Side-chain replacements in a minibinder against a bacterial Activator of Hsp90 ATPase 1 family protein

The starting design is a 92-residue minibinder that lays its second and third helices across several strands and an adjoining loop of its target, a bacterial protein of the Activator of Hsp90 ATPase 1 family. All structures and binding outcomes described here are computed predictions, not measurements.

Target sequence: MKQIPSAPEIAIVSGDFEQFSPQELYDYFTQVDLLTQWWPKEAEIDLKVGGQYRMSWPENDWHLRGEYTALEPGVHLGFTWAWDHEPSNSLRKQVDIWFQPLFENGGRLAAHHGPFDTSENDQSSRQGIVEGWIHFGMRLAGLKDGNSE

Starting design: MSEEEKRREYEETKEEVAEEVEYYKKLIEEFEKKSPKLAKRLKRLYKHYEKYYEKYLKLDGGSKLVEQLEPLFEEFLEDLDKLAEKLEKELQ

Here is the predicted structure of the unmutated complex.
């Protein structure tokens, strides 16, 4: 995955997954047994619009939660984003992921993540989000190459 | 950009997309006659684009999703150019 140039208030990352259909990519975000292979160690999902989710990386004490805003299999996934370690009055983030077929084979996903303000702290957070998408996106892609890297 | 300017831009894009939908229907018919293999690929890609189009038409012009969907239409146009090139090579 790579960062797509965007306004400072949003992070956009995109990746081509030649071994994953758009529907498979969507399933790797929405089915706990698939999601936990590449992203969080643990997850709980109530897969309906307004349903809540939690994702955890216990070794880092990272705990993410939110609710689903859009559930269109193989097309669009929308959900809110809030870390447990952030103040309860922090601006809630939104993630929208668009899935589409690649010309030859596989699928593309594009994640839109924000908003971020122009403060130095929030722009550093934006950079961390971009780096996180790139890192874990490489793990997702690696699931089908026969070796985990 | 003001909310009114965003809504105006949305309405203009909406009209362009509607015209493109009619163009693509005709293009699919031409591909069916000349290359069933490429027509099948065009139909698969267009079926997905049609879902974006339906979603785009239901959005409020002030929605953040409007800006997210517009680049996806352009990616589909790039794929159409690739299909047109492949068709020309097959017909030579």
């Amino acid at each position: 995955m790579k960062q797509i140039p965007s306004a400072p208030e949003i992070a956009i990352v995109s990746g081509d997954f030649e071994q994953f259909s758009p529907q498979e990519l969507y399933d790797y975000f929405t089915q706990v047994d698939l999601l936990t292979q590449w992203w969080p160690k643990e997850a709980e999902i109530d897969l309906k619009v307004g349903g809540q989710y939690r994702m955890s990386w216990p070794e880092n004490d990272w705990h993410l939660r939110g609710e689903y805003t859009a559930l269109e299999p193989g097309v669009h996934l929308g959900f809110t984003w809030a870390w447990d370690h952030e103040p309860s009055n922090s601006l809630r983030k939104q993630v929208d992921i668009w899935f589409q077929p690649l010309f030859e084979n596989g699928g593309r996903l594009a994640a839109h993540h924000g908003p971020f303000d122009t403060s130095e702290n929030d722009q550093s957070s934006r950079q961390g989000i971009v780096e996180g998408w790139i890192h874990f996106g490489m793990r997702l892609a690696g699931l089908k190459d026969g070796n985990s890297e | 950009m003001s909310e009114e300017e965003k809504r105006r831009e949305y309405e203009e894009t909406k009209e362009e997309v509607a015209e493109e939908v009619e163009y693509y229907k005709k293009l699919i018919e031409e591909f069916e006659k000349k290359s069933p293999k490429l027509a099948k690929r065009l139909k698969r890609l267009y079926k997905h684009y049609e879902k974006y189009y339906e979603k785009y038409l239901k959005l409020d012009g002030g929605s953040k999703l409007v800006e997210q969907l517009e680049p996806l239409f352009e990616e589909f146009l790039e794929d159409l150019d690739k299909l047109a090139e492949k068709l020309e090579k097959e017909l030579q």

Binder residues Y52, K55, Q68, L69 and L72 gather around the target's W98, while H48 and Y52 hydrogen-bond to the target backbone at F99. Further along, the binder's R41, D79, K82, L83 and K86 surround F103 of the target loop. Salt bridges join binder K55 to target E72, binder E75 to target R108, and binder R41 and K86 to target E104. Each step makes replacements in the incumbent, the best binder design so far, and they are carried forward only if the prediction improves.

Step 1 introduces R44H, L45S and L83M, and predicted binding is about the same. Binder R44 only grazes the target loop and L45 rests on target P101, whereas neither H44 nor S45 holds a steady contact. M83 meets target F103 as the leucine does. The L45 contact seems to contribute little, and the incumbent stays.

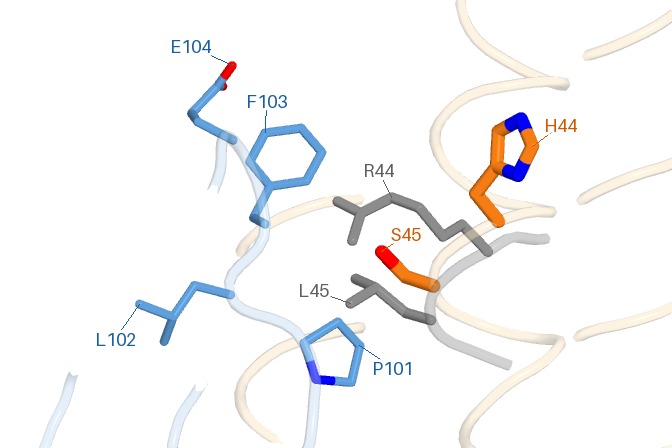
L45S and R44H beside target P101, L102, F103 and E104, with old side chains gray, new ones orange and target residues blue. The close-ups each come from a single predicted structure, whose polar contacts are dashed; some don't hold up in repeat predictions, and the text doesn't count them.

Step 2 combines K51N, Q68N and E75K, and the variant is predicted to bind far worse. In the incumbent, K51 touches target V75, Q68 hydrogen-bonds to target W98, and E75 engages target Q100 and R108. The variant cannot be placed reliably, so its contacts are unknown. A lysine facing the target's arginine could be repelled, but that replacement is not tested alone.

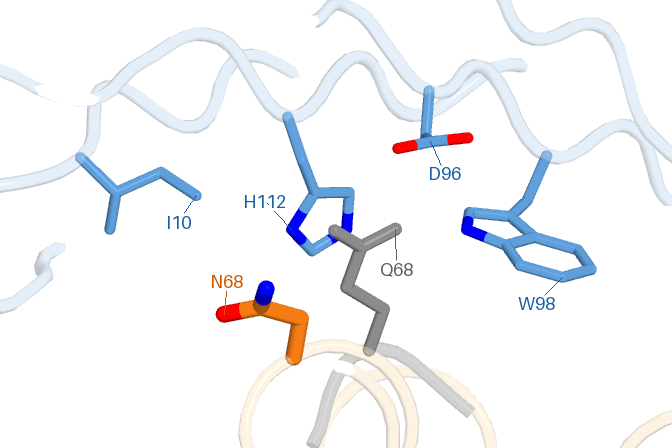
Q68N, overlaid on the incumbent's pose, with target I10, D96, W98 and H112.

With R41Y, L65N and E75Y, step 3 is predicted to bind worse. The replacements remove the charged partners of target E104 and R108, along with a leucine lying against target H76 and D96. No dependable pose emerges to show which loss matters.

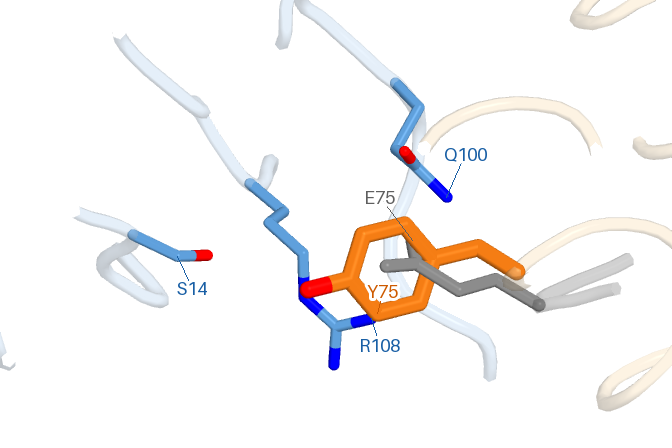
E75Y, superimposed on the incumbent's pose, with target S14, Q100 and R108.

Step 4 makes K51E, L69E and L72F, and predicted binding is far worse. Both binder leucines lie against target W98, and K51 against target V75. The variant's placement is uncertain, but a carboxylate is plausibly a poor neighbor for the face of an indole ring, and phenylalanine may crowd it.

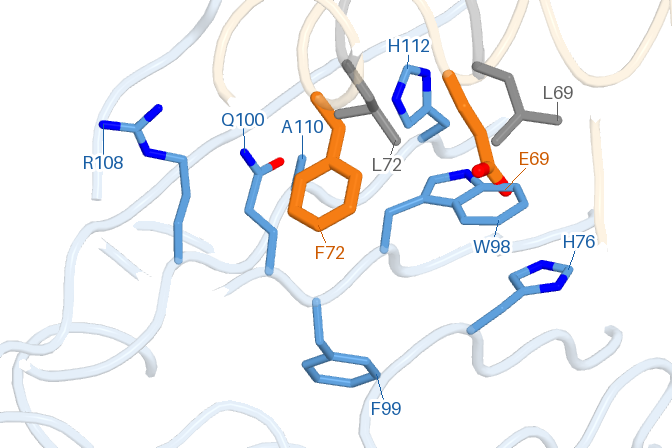
L72F and L69E, laid onto the incumbent's pose, near target H76, W98, Q100 and H112.

Step 5 makes the single replacement L45H, which is predicted to bind better. Histidine keeps the leucine's contact with target P101 and adds hydrogen bonds to the target backbone at L102 and F103, although binder Y52 loses touch with target Q100. The gain likely comes from a ring that can both pack and satisfy the loop's polar backbone. H45 is carried forward.

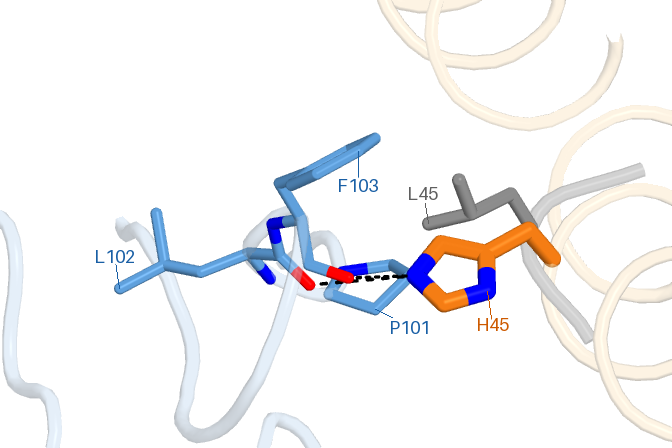
L45H with target P101, L102 and F103.

In step 6, Y52L, L72W and E75Y give a variant predicted to bind far worse. Leucine cannot reproduce the bond from binder Y52 to the backbone of target F99, tryptophan adds bulk beside target W98, and tyrosine cannot form the salt bridge to target R108. Without a trustworthy pose, these remain candidate explanations.

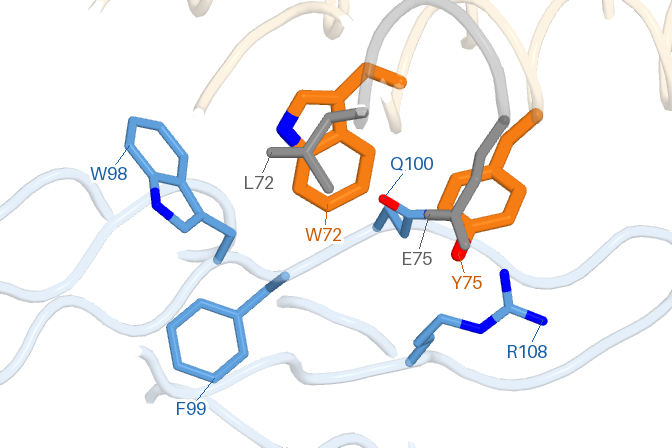
E75Y and L72W, overlaid on the incumbent's pose, with target W98, F99, Q100 and R108.

Step 7 tests F76Q alone, and the design is predicted to bind far worse. The binder's phenylalanine lies against target Q100 and P101, whereas the glutamine only brushes Q100. The binder also shifts, losing contacts with target G74 and D96. In this background the ring appears to help seat the helices.

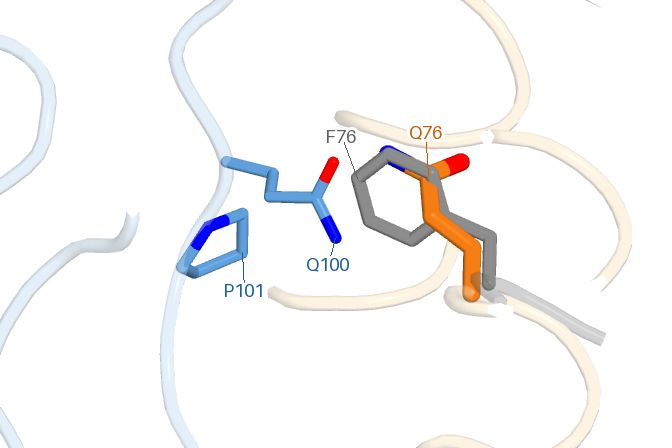
F76Q with target Q100 and P101.

Step 8 brings R41K, R44L and K86R, and predicted binding is worse. Binder position 41 stays in marginal contact with target E104, position 44 loses a similarly faint contact, and R86 keeps the lysine's interactions with target F103 and E104. These small differences do not explain the decline.

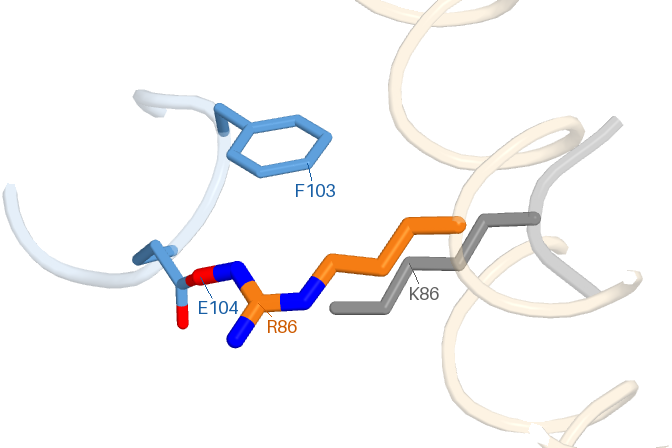
K86R with target F103 and E104.

Step 9, comprising K64R, F76Q and K82H, is predicted to bind better. Where binder K64 scarcely reaches target Q94, R64 lies against it and forms a salt bridge with target D96. Binder Q76 contacts target Q100 but not P101, and H82 stays on target F103. Since F76Q alone is unfavorable, its companions apparently compensate, perhaps through the new salt bridge. All three enter the incumbent.

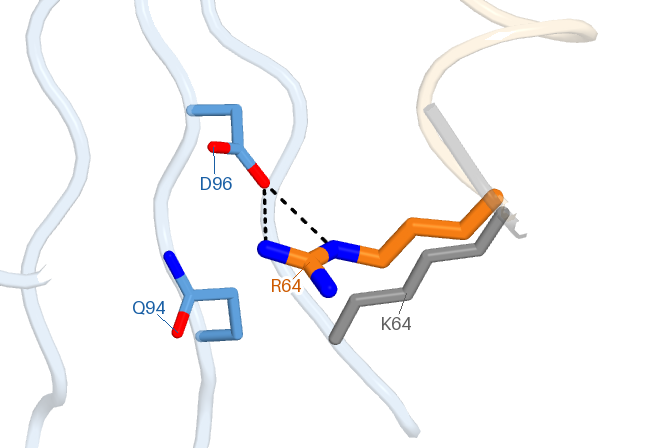
K64R with target Q94 and D96.

Step 10 applies R44K, Y52F and K86Q, and the result is predicted to bind worse. Binder F52 still covers target V75 and W98 and adds Q100, but has no hydroxyl for the backbone of target F99. Binder Q86 gives up the salt bridge to target E104, which position 44 only grazes before and after. Binder H45 also loses its bond to target L102, and H82 its contact with target F103, so a looser hold on the loop may contribute.

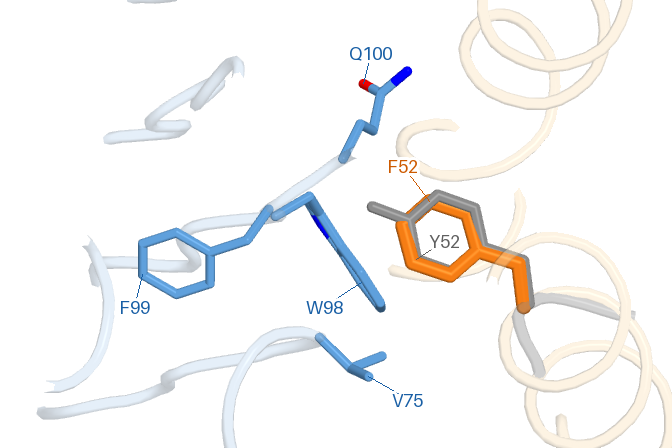
Y52F with target V75, W98, F99 and Q100.

The lone replacement in step 11, R64Q, is predicted to bind far worse. The arginine lies along target Q94 and pairs with target D96, and with neutral glutamine the binder has no well-defined placement. This supports the inference that a long, positively charged side chain anchors this end of the interface.

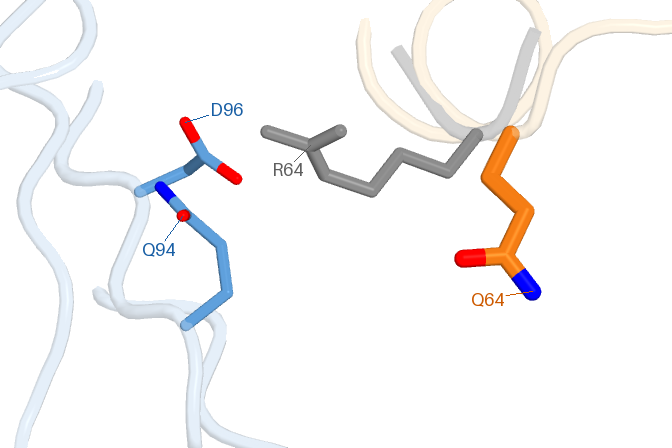
R64Q with target Q94 and D96.

Step 12 makes H48L, and predicted binding becomes far worse. The histidine touches target V75, Q100 and P101 and hydrogen-bonds to the backbone of F99. Leucine retains only the P101 contact, and binder H45 loses its bond to target L102. The site seems to need a hydrogen-bonding group as well as bulk.

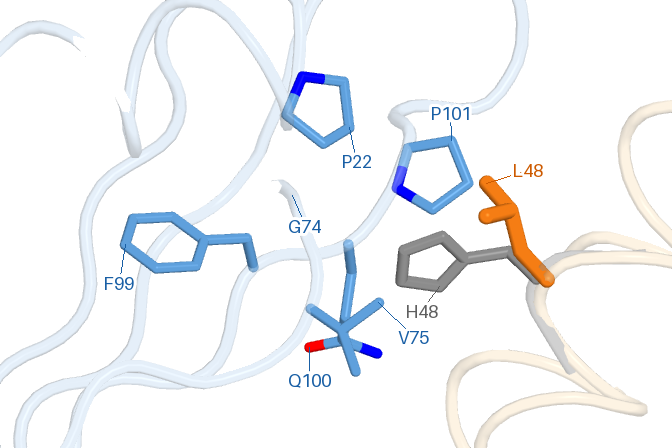
H48L with target G74, V75, F99, Q100 and P101.

With L83K, step 13 is predicted to bind far worse. Binder L83 makes only glancing contact with target E104 in the incumbent, and the variant cannot be positioned with confidence, so the contacts offer no explanation. One possibility is that a charge here disturbs packing between the binder's helices or near target F103.

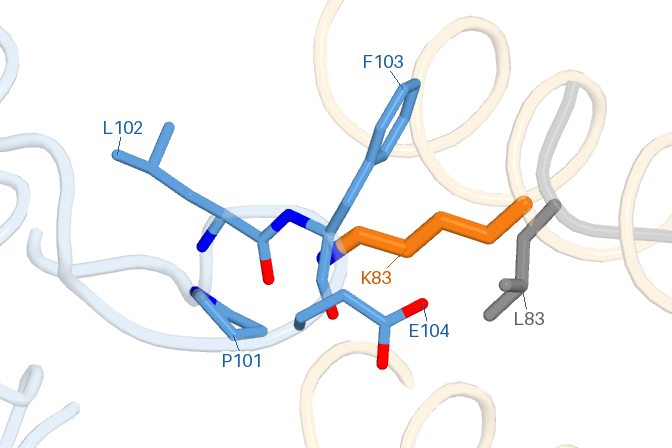
L83K, superimposed on the incumbent's pose, with target P101, L102, F103 and E104.

Step 14 introduces H48Q, Y56F and E67S, and the variant is predicted to bind better. Binder Q48 packs less widely than the histidine but hydrogen-bonds to the target backbone at both G74 and F99, as suits an amide that can donate and accept. Binder Q76 gains bonds to target Q100 and P101, while R41 loses its salt bridge to target E104 and H45 its bond to target L102. Binder positions 56 and 67 have no lasting target contact before or after, making H48Q the likeliest cause, though it is not isolated. All three are kept.

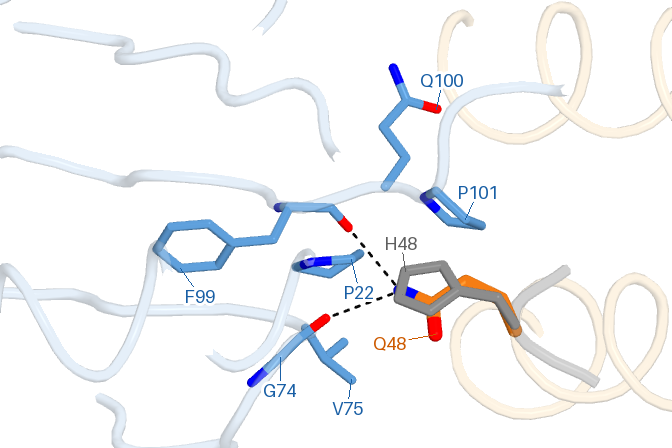
H48Q with target G74, V75, F99, Q100 and P101.

In step 15, Y49L, Y52F and K55I together are predicted to bind better. Binder F52 trades the backbone bond to target F99 for packing across target V75, W98 and Q100. I55 gives up the lysine's polar links to target E72 and H76 but still lies against E72 and W98. Binder position 49 stays out of steady contact, while R41 regains target E104 and R44 engages target P101 and L102. A more nonpolar surface over W98 or a firmer hold on the loop may be responsible, and the contrast with step 10 suggests that what accompanies Y52F matters. This variant becomes the incumbent.

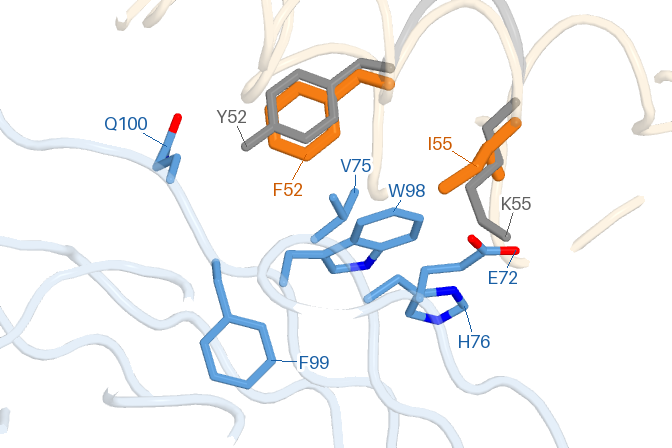
K55I and Y52F with target E72, V75, H76, W98, F99 and Q100.

Step 16 makes F52Y, Q68M and E75N, leaving predicted binding essentially unchanged. The tyrosine restores the bond to the backbone of target F99. Binder M68 lies against target D96, W98 and H112 without the glutamine's hydrogen bond, and N75 keeps the bond to target Q100 but loses the salt bridge to R108. Gains and losses may cancel, and the incumbent is retained.

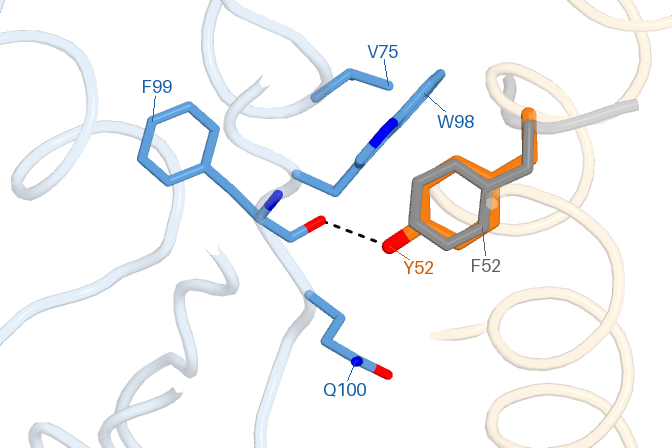
F52Y with target V75, W98, F99 and Q100.

Step 17 combines Q48F, L69N and D79N and is predicted to bind far worse. Binder F48 touches target V75, F99, Q100 and P101 but cannot make the glutamine's backbone bonds, and neighboring F52 loses target V75 and Q100. Binder N69 and N79 still reach target W98 and F103, respectively. The lost bonds echo step 12, although a polar residue at binder position 69 may also be costly.

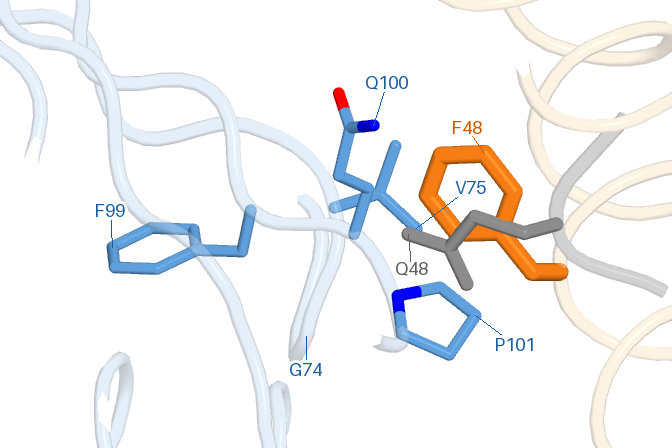
Q48F with target G74, V75, F99, Q100 and P101.

Step 18 tests Q48D, L65I and Q68F, and predicted binding is far worse. In the incumbent, Q48 bridges the target backbone, while L65 and Q68 flank target W98. The variant has no reliable pose. Aspartate is shorter than glutamine and lacks its hydrogen-bond donor, and the other replacements may fit poorly around the tryptophan, but their effects cannot be separated.

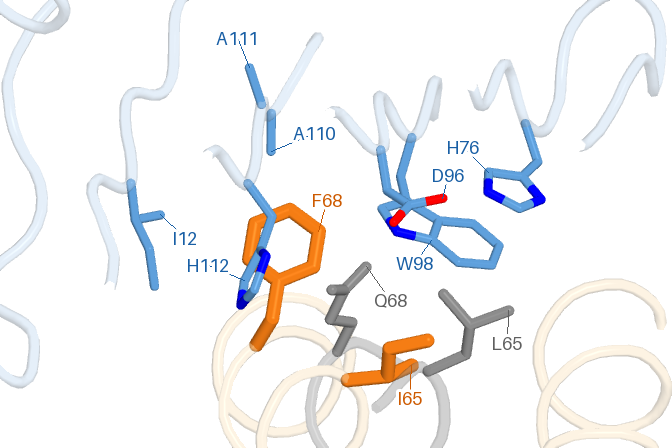
Q68F and L65I, laid onto the incumbent's pose, near target H76, D96, W98 and H112.

The best design overall is that of step 15, which has a confidently modelled interface and is predicted to bind far better than the start. It carries L45H, H48Q, Y49L, Y52F, K55I, Y56F, K64R, E67S, F76Q and K82H.

Final design: MSEEEKRREYEETKEEVAEEVEYYKKLIEEFEKKSPKLAKRLKRHYKQLEKFYEIFLKLDGGSRLVSQLEPLFEEQLEDLDHLAEKLEKELQ

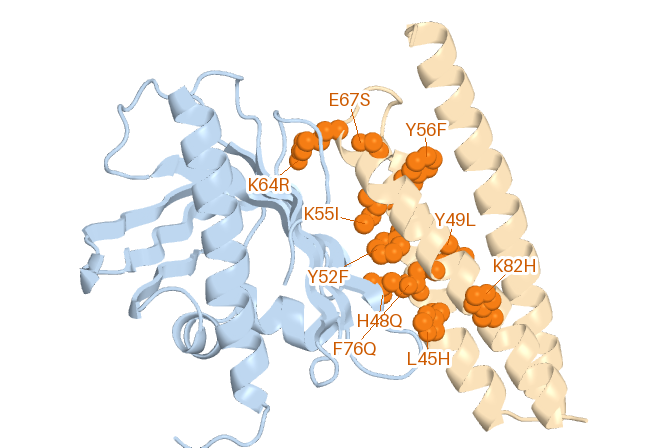
The whole final complex, with the target pale blue, the binder pale orange and side chains that differ from the start as orange spheres.

The predictions favor a binder that covers target W98 with a mostly nonpolar surface and places polar groups around it. Binder F52, I55, L65, L69 and L72 supply that surface, with Q68 hydrogen-bonding to the tryptophan. Position 52 can be phenylalanine or tyrosine, depending on the accompanying residues. The clearest preferences are for histidine at binder position 45, bonding to the backbone of the target loop, glutamine or histidine at 48, bonding to the backbone of target F99, and arginine at 64, opposite target D96. Binder E75 and Q76 hold target Q100, with E75 also pairing with target R108. At the loop, binder R44 bonds to the backbone, D79, H82 and L83 enclose target F103, and R41 and K86 offer positive charge to target E104.

The predictions disfavor nonpolar side chains at binder position 48, glutamine at 64 and lysine at 83. Glutamine at 76 is unfavorable alone and is accepted when it arrives with R64 and H82. On the weaker evidence of combined replacements, they also argue against polar or charged residues at 69, large aromatics at 72, and lysine or tyrosine at 75.